# Designing a minibinder against a bacterial DUF1851 protein

A glutamine at the very end of the target chain is the most distinctive residue of this site: it lies against a binder strand, hydrogen bonding to its backbone and touching its side chains. The target is a bacterial DUF1851 domain-containing protein, and the design is a 75-residue minibinder. Every structure and binding verdict here comes from computation, and none from experiment.

Target sequence: METIFSDFIKHETVDDDIILKYKDKLPEELIETWKKYGFGTFVNDFLKVINPDDYLEILERSYLRYEQAIPIFTTAMGDIIVWEKDKYVNLLNFRKGYVNVVSSGFEFFFDDLKDNDFMNDELRWQPYPEAISKYSAPNYDECFGYTPLLGLGGAEKVENLKKVKLKEHILIITEFMGPVQ

Starting binder: NLKLDAELPMGSVEELYRRVRRAYESFRASGADSVNLDLRYTNEDGRRFHLVETVRPDTSFEELMEKLFYFFGIP

Modelled complex:
Amino acid sequence: METIFSDFIKHETVDDDIILKYKDKLPEELIETWKKYGFGTFVNDFLKVINPDDYLEILERSYLRYEQAIPIFTTAMGDIIVWEKDKYVNLLNFRKGYVNVVSSGFEFFFDDLKDNDFMNDELRWQPYPEAISKYSAPNYDECFGYTPLLGLGGAEKVENLKKVKLKEHILIITEFMGPVQ
Amino acid sequence: NLKLDAELPMGSVEELYRRVRRAYESFRASGADSVNLDLRYTNEDGRRFHLVETVRPDTSFEELMEKLFYFFGIP
């Protein structure tokens, strides 16, 4: 079986100083992923391995428990995934304003990405395959965002998705709906 | 797969505990693979929280409550 990294597209090599900063704060398996693949996209451009430092500001503005959390991925549907309290993988669902606890520990996270039920039930990716079929994948700093926002009564339909800058979209949601908590 | 989808009374830690315990005990007794929690909790200051989690048999009730207290800001 091919690894879930077989379609990885590197956007940036991870500097040694970033690895040193995070090696004792993040799961070893994630640090090894940084070393082998870098920051970039995988799983049909759905998941994005990000430099946590680039997302600390947006996390502080948009997530109540930001002090306990390290942003480690984003999704093409506008989520931020965090490593929280040195224990939890949590998905911040800005679309609907909740925290999803995806797992305790990181041990099985990459293997679980091979499981379609995991992708649907924990990562909430259901609209994405249809969306990329219609619109192609968003860029590394982009996501699909609902317009109008779901929290303002917008219909949850793929036809209402647009490619938007992820950080700007999260800030707009946060302005209207408050931070995820 | 079982489900607890609940809006909890403002500031009622005891009601949170009772409802989650009941759902957890039912889950364990049923032999189900998991229970999905979709919880909305309003604390004493009026701050609203929304947590979603799928709980599996390897999570003890004590671990679950510790997690919920952390996310809901309960000391």
């Amino acid at each position: 079986m091919e690894t879930i990294f077989s379609d990885f597209i590197k956007h940036e090599t991870v500097d040694d100083d970033i690895i040193l900063k995070y090696k004792d704060k993040l799961p070893e398996e994630l640090i090894e992923t940084w070393k082998k693949y870098g920051f970039g996209t995988f799983v049909n451009d759905f998941l994005k391995v990000i430099n946590p430092d680039d997302y600390l500001e947006i996390l502080e503005r948009s997530y109540l428990r930001y002090e306990q959390a390290i942003p480690i991925f984003t999704t093409a549907m506008g989520d931020i995934i965090v490593w929280e309290k040195d224990k939890y993988v949590n998905l911040l669902n800005f679309r609907k304003g909740y925290v999803n606890v995806v797992s305790s520990g990181f041990e099985f996270f990459f293997d679980d990405l091979k499981d379609n039920d995991f992708m649907n039930d924990e990562l909430r990716w259901q609209p994405y395959p249809e969306a990329i079929s219609k619109y192609s994948a968003p860029n590394y700093d982009e996501c699909f965002g609902y317009t109008p926002l779901l929290g303002l009564g917008g219909a949850e339909k793929v036809e209402n998705l647009k490619k938007v800058k992820l950080k700007e979209h999260i800030l707009i949601i946060t302005e209207f709906m408050g931070p995820v908590q | 797969n079982l489900k607890l989808d609940a809006e909890l009374p403002m500031g009622s830690v005891e009601e949170l505990y009772r409802r989650v315990r009941r759902a957890y005990e039912s889950f364990r007794a049923s032999g189900a693979d998991s229970v999905n929690l979709d919880l909305r909790y309003t604390n004493e200051d009026g701050r609203r929280f929304h947590l979603v989690e799928t709980v599996r048999p390897d999570t003890s009730f004590e671990e679950l409550m510790e997690k919920l207290f952390y996310f809901f800001g309960i000391p």

The binder's third strand pairs with a target strand, the backbones of His50 and Val52 bonding to target Val99 and Val101. Just before them, binder Arg47 and Phe49 rest against target Leu64 and the terminal Gln181. The binder's second helix places Lys67, Tyr70 and Phe71 on a neighbouring patch around target Arg65 and Tyr88. Each variant is built from, and compared with, the best design so far, called the incumbent.

## 1. D5S and E53N

With D5S and E53N, predicted affinity rises. On the binder's third strand, Glu53 only grazes target Val101, whereas Asn53 rests against it and hydrogen bonds to its backbone. A shorter, neutral amide may fit better beside a paired strand. Binder position 5, in the first strand, has no lasting target contact, but the two effects cannot be separated. Both mutations are carried forward.

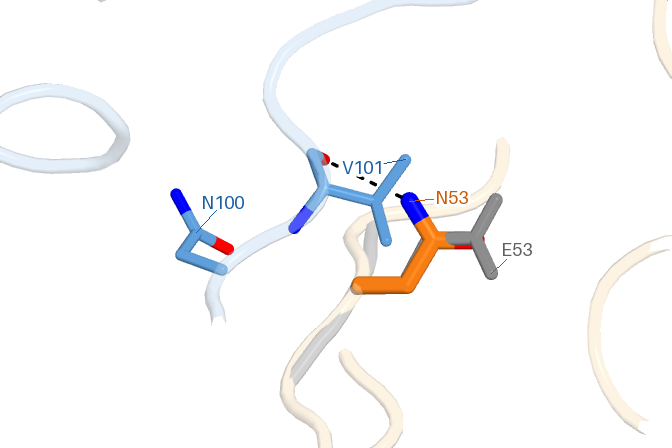
E53N beside target Asn100 and Val101, with the old side chain gray, the new one orange and target residues blue. Here and below, any dashes link polar atoms that lie close in one sampled model; the description keeps to bonds found in a majority of the models.

## 2. E63A

E63A leaves the ranking essentially unchanged. This position in the binder's second helix makes no steady contact as glutamate or alanine, so its charge seems to matter little. The incumbent stays.

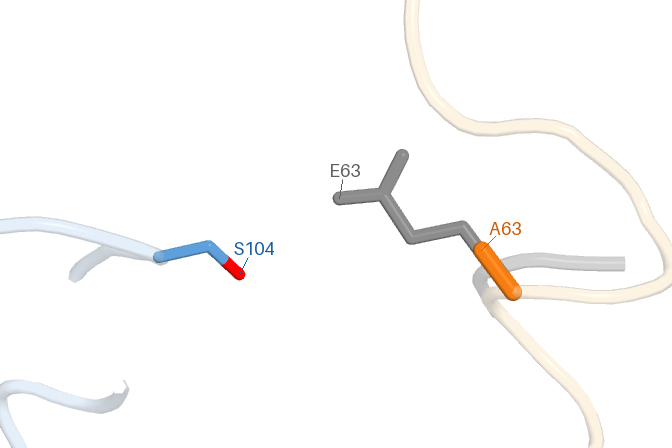
E63A, shown with target Ser104.

## 3. R19Q, S26A and N53I

The variant carrying R19Q, S26A and N53I ranks far lower and is dropped. It cannot be placed reliably on the target, so its new contacts are unknown. In the incumbent, Arg19 and Ser26 of the first helix do not engage the target, while Asn53 meets target Val101. That makes N53I the natural suspect, though it is not tested alone.

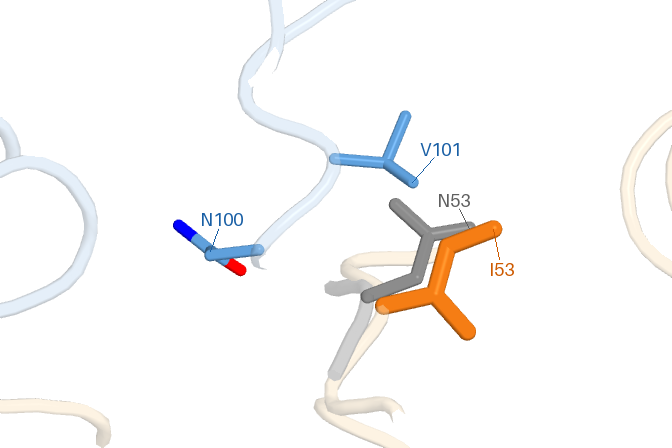
N53I near target Asn100 and Val101, with the variant overlaid on the incumbent's pose.

## 4. N53I and R56K

Pairing N53I with R56K is expected to hurt badly, and neither is kept. Again no trustworthy complex emerges. The shared mutation suggests that a branched, nonpolar side chain suits position 53 poorly. However, binder Arg56, in a loop, forms a salt bridge with target Glu122, and lysine may not reproduce that geometry despite keeping the charge.

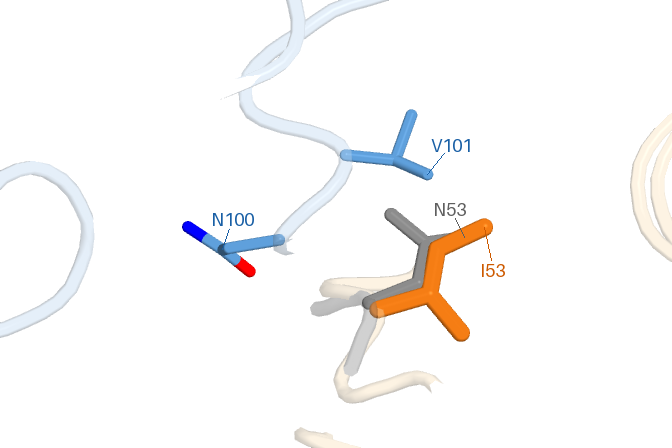
N53I superimposed on the incumbent's pose, with target Asn100 and Val101.

## 5. H50L and R56Y

Predicted affinity falls steeply with H50L and R56Y, so the incumbent stands. Binder His50 normally lies against target Tyr98 while its backbone bonds to Val99 and Gln181. Leucine lacks its flat ring, and tyrosine at 56 cannot form the salt bridge to target Glu122. Either loss could matter, but the variant's placement is too uncertain to tell.

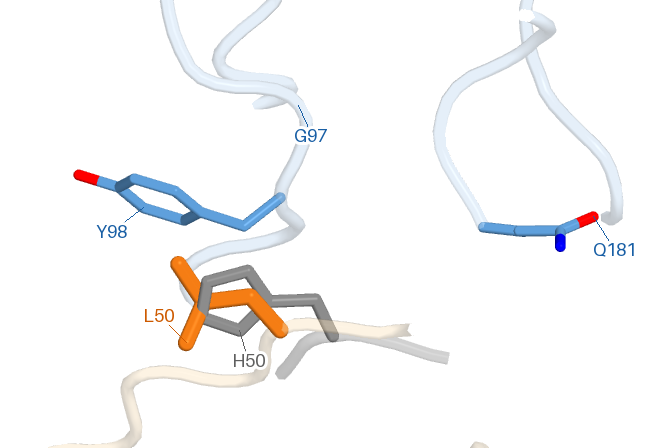
H50L overlaid on the incumbent's pose, near target Gly97, Tyr98 and Gln181.

## 6. R47H and E63Q

R47H with E63Q is far inferior by the score and is discarded. Binder Arg47, on the third strand, touches target Leu64 and hydrogen bonds to Gln181, while Glu63 has no stable partner on the target. Histidine's ring might fit awkwardly where a flexible chain lies, but with no dependable model of the complex, the contacts do not explain the drop.

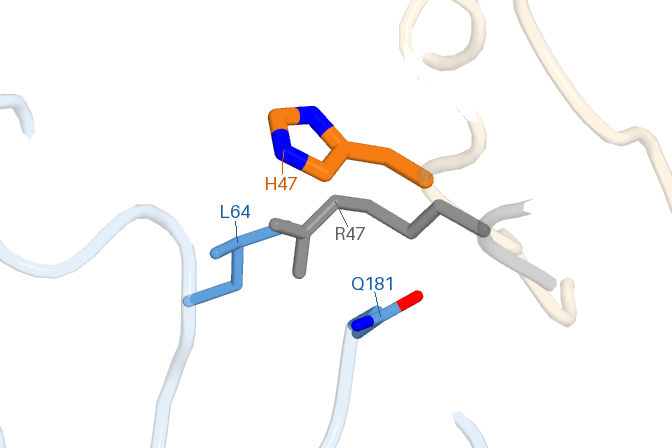
R47H beside target Leu64 and Gln181.

## 7. R48L, V52H and E66Q

Together, R48L, V52H and E66Q rank far lower, and none is retained. No convincing binding arrangement is found. In the incumbent, Arg48 bonds to target Gln181 through its backbone, which leucine could also do, and helical Glu66 has no steady contact. Binder Val52 sits within the strand pairing against target Tyr98 and Asn100, so a larger, polar ring there is a plausible cause.

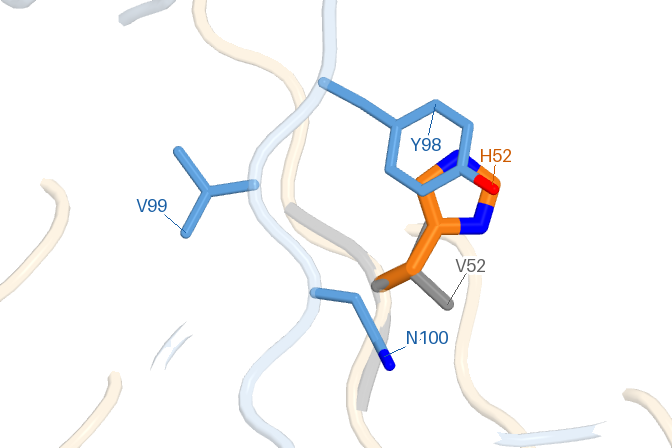
V52H placed on the incumbent's pose, with target Tyr98, Val99 and Asn100.

## 8. L51F and V52S

L51F and V52S bring a large fall in predicted affinity and are rejected. Binder Leu51 normally contacts target Val99 and Val101, and Val52 contacts Tyr98 and Asn100. Phenylalanine may crowd one face of the strand, while serine gives up nonpolar surface and strand preference on the other. Both ideas are inferences, since the variant finds no reliable position.

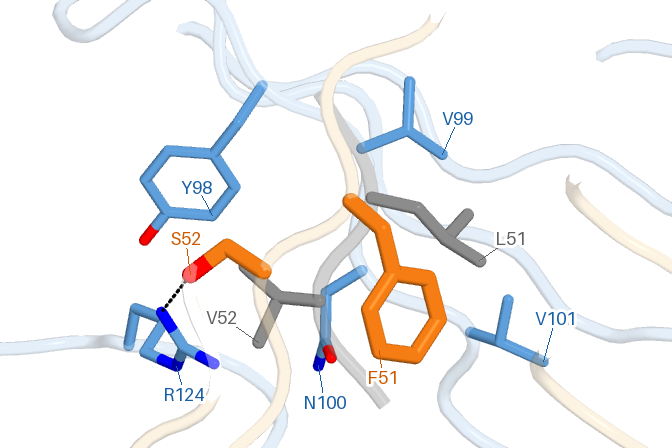
L51F and V52S with target Tyr98, Val99, Asn100, Val101 and Arg124.

## 9. H50I

H50I alone ranks far below the incumbent and is not kept. A single mutation is thus enough to leave the complex poorly defined. Isoleucine favors strands and offers the same backbone groups, so the likely loss is histidine's flat, polar ring against target Tyr98. That reading also fits variant 5, which has leucine here.

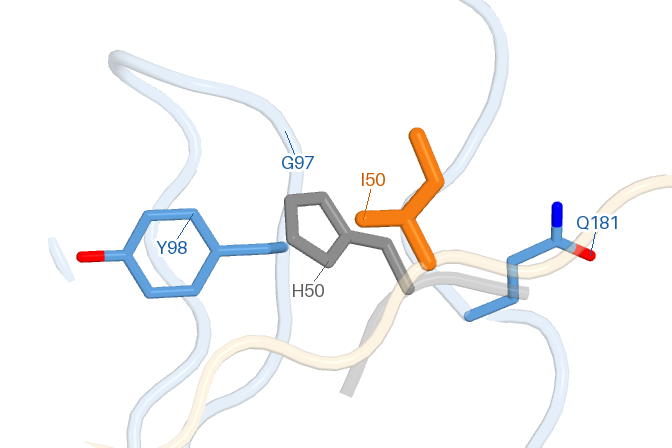
H50I near target Gly97, Tyr98 and Gln181.

## 10. K67I

K67I is inferior by the score, and the incumbent holds. From the binder's second helix, Lys67 reaches target Tyr88 and Val101, but the shorter Ile67 touches only Tyr88. Nearby, binder Phe71 trades target Tyr88 and Asn90 for Glu84 and Val99, and Asn53 loses its hydrogen bond to Val101. With these neighbours, isoleucine appears to unsettle the seating of the helix.

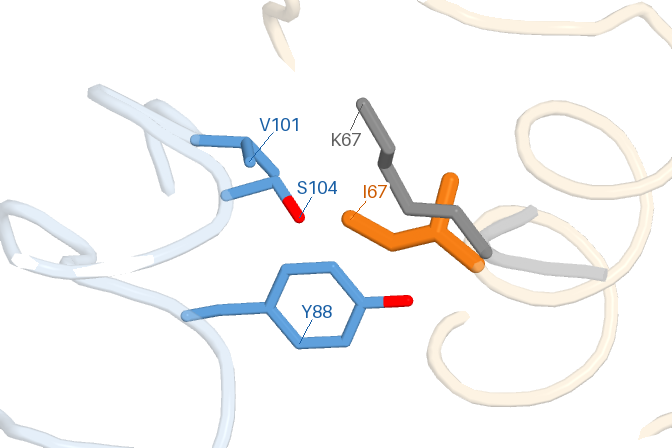
K67I with target Tyr88, Val101 and Ser104.

## 11. E63D

E63D ranks about level with the incumbent and is not adopted. Neither acidic side chain holds a target contact. The hydrogen bond from binder Asn53 to target Val101 disappears at no evident cost, suggesting that this bond is dispensable.

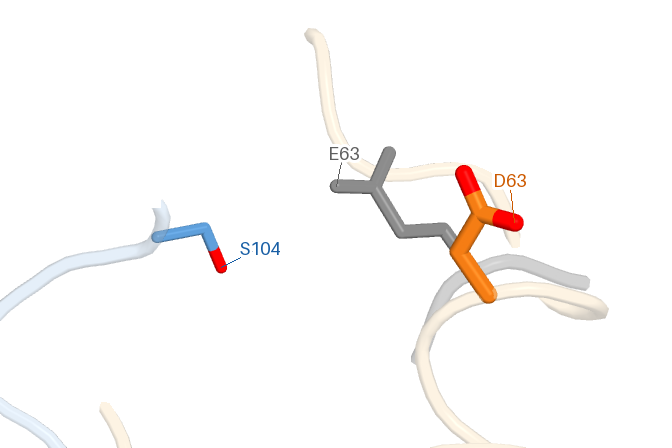
E63D, shown with target Ser104.

## 12. F71H

F71H is expected to help, and this variant becomes the incumbent. In the second helix, His71 keeps the backbone hydrogen bond to target Arg65 and the packing against Tyr88 and Val101. It no longer packs against Arg65, but it hydrogen bonds to target Asn90, which phenylalanine merely touches. Binder Tyr70 also gains contact with target Tyr88. A smaller ring with polar nitrogens seems to suit this partly polar patch.

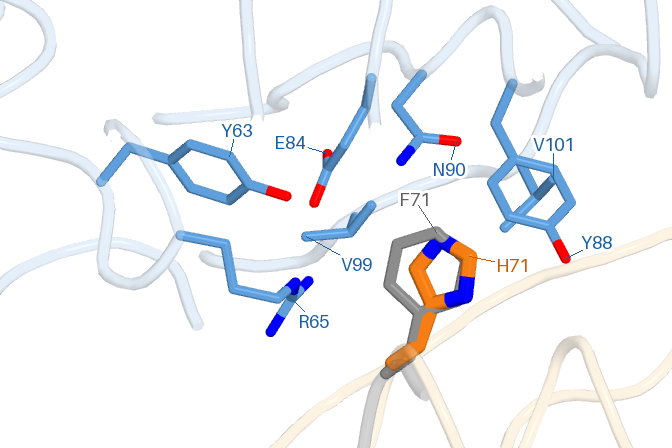
F71H among target residues including Arg65, Tyr88, Asn90 and Val101.

## 13. P9V, V35I and K67I

The combination of P9V, V35I and K67I is superior by the score, and all three are carried forward. Binder Ile67 now preserves lysine's contacts with both target Tyr88 and Val101, although Asn53 loses its hydrogen bond to Val101.

Binder positions 9 and 35, in the first and second strands, have no steady target contact before or after. They might improve the binder's own fold, since valine suits a strand better than proline does. Alternatively, His71 may accommodate Ile67 better than Phe71 does in variant 10. No single mutation can be credited.

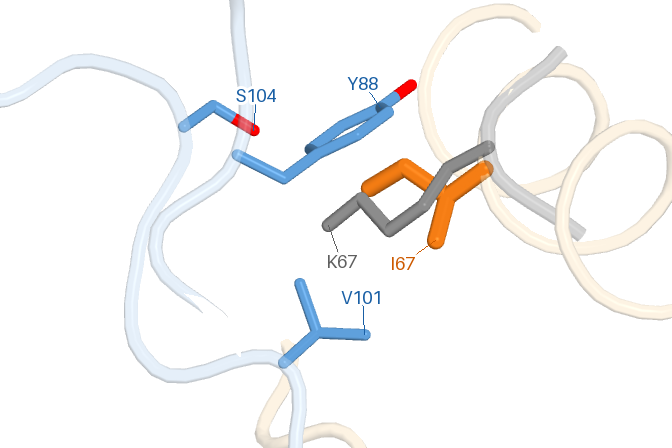
K67I beside target Tyr88, Val101 and Ser104.

## 14. R47A

Predicted affinity hardly moves with R47A, so the incumbent keeps arginine. Binder Ala47 gives up the contact with target Leu64 and the hydrogen bond to Gln181, which it now only brushes. Those interactions apparently add little. The drop in variant 6 therefore probably reflects what is introduced there, and not simply the removal of arginine.

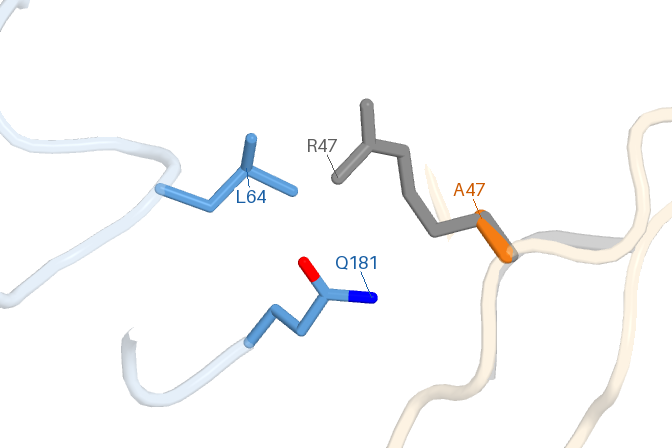
R47A with target Leu64 and Gln181.

## 15. V52R and I67R

V52R plus I67R ranks far lower and is set aside. Compact nonpolar binder residues, lying against target Tyr98 and Asn100 and against Tyr88 and Val101 respectively, both become long and charged. Either site might resist that change, but there is no credible bound structure to inspect.

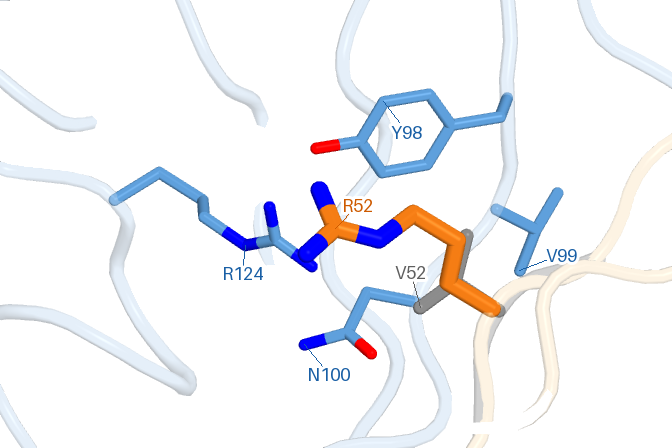
V52R overlaid on the incumbent's pose, with target Tyr98, Val99, Asn100 and Arg124.

## 16. V52R and H71N

With V52R and H71N, predicted affinity falls sharply, and neither is kept. Binder Arg52 preserves the strand pairing and packing but brings its positive charge close to target Arg124, and the salt bridge from binder Arg56 to Glu122 is lost. Binder Asn71 hydrogen bonds to target Arg65 and Asn90 but leaves Tyr88 and Val101. Charge repulsion and lost ring packing may both contribute.

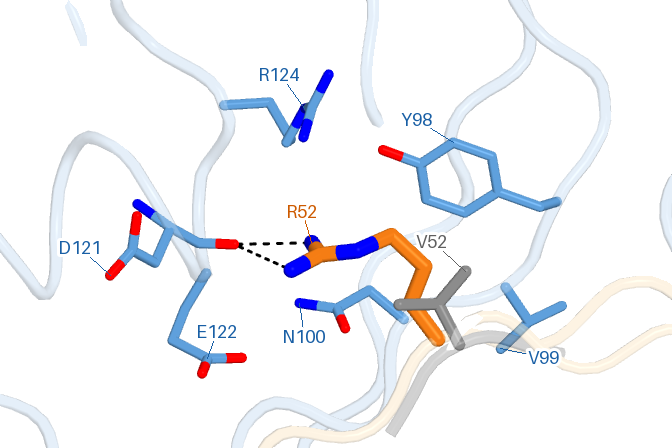
V52R among target residues including Tyr98, Asn100, Glu122 and Arg124.

## 17. F49T and I67Y

The F49T and I67Y variant is far inferior by the score and is discarded. Binder Phe49 rests on target Leu64 and Gln181, whereas Thr49 only skims Arg65 and Gln181. Its strand neighbours also let go: Arg47 leaves Leu64, and the backbone bonds from Arg48 to Gln181 and from His50 to Val99 disappear.

Binder Tyr67 keeps isoleucine's contacts and adds a hydrogen bond to target Asn90, and the helix gains others, including a salt bridge from Glu63 to target Lys87. These gains apparently cannot offset a loosened strand, which could stem from either the smaller Thr49 or the bulkier Tyr67.

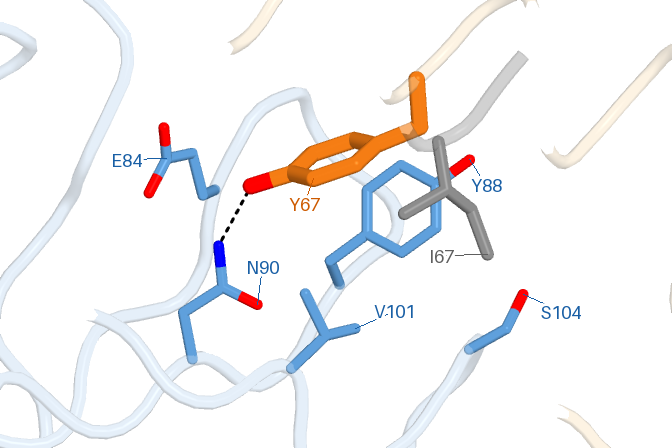
I67Y with target Glu84, Tyr88, Asn90, Val101 and Ser104.

## 18. H71N

On its own, H71N is expected to hurt, and histidine stays. Binder Asn71 hydrogen bonds to target Arg65 but loses the bond to Asn90 and the packing against Tyr88 and Val101. Polarity without a ring seems insufficient. The fall is smaller than in variant 16, implying that V52R adds its own penalty there.

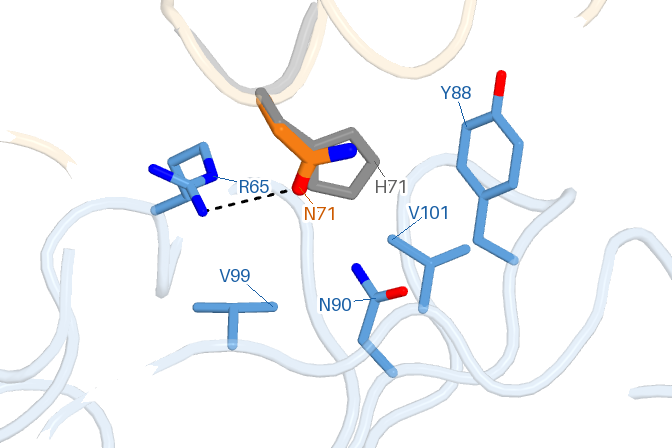
H71N with target Arg65, Tyr88, Asn90, Val99 and Val101.

## The final design and what the target favors

The best design is variant 13, which carries D5S, P9V, V35I, E53N, K67I and F71H. It ranks far above the start, and its interface is predicted with confidence.

Final binder: NLKLSAELVMGSVEELYRRVRRAYESFRASGADSINLDLRYTNEDGRRFHLVNTVRPDTSFEELMEILFYHFGIP

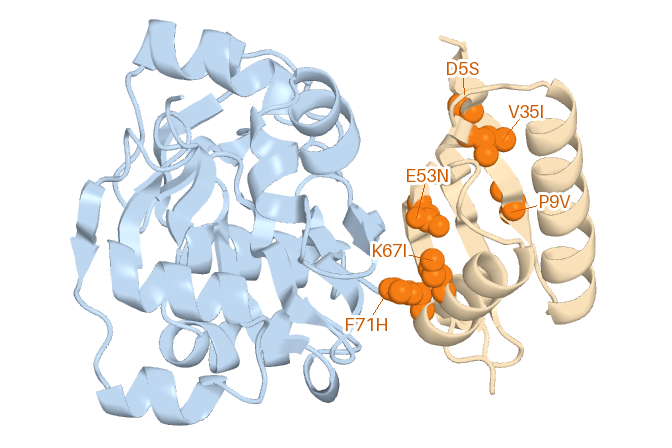
The final complex, with the target pale blue, the binder pale orange and side chains that differ from the start as orange spheres.

The predictions favor an intact binder strand paired with target Val99, Val101 and Gln181. The clearest side-chain preference is for His50 against target Tyr98. Variants with several mutations also point, less firmly, to aromatic Phe49, aliphatic Leu51, compact Val52 and a small polar residue at 53.

On the binder's helix, they favor a hydrogen-bonding ring at 71, where histidine outranks both phenylalanine and asparagine. Isoleucine at 67 is favored only in the company of His71, Val9 and Ile35, and Tyr70 contacts the target broadly but is never varied. Around the edge, the final model has salt bridges from binder Lys3 to target Asp117 and Asp121, from Arg56 to Glu122, and from Glu66 to Lys87, none tested alone. Binder positions 47 and 63 tolerate alanine.

The predictions argue against aliphatic replacements for His50, positive charge at 52 near target Arg124, probably isoleucine at 53, and extra helix contacts that come at the expense of the strand pairing.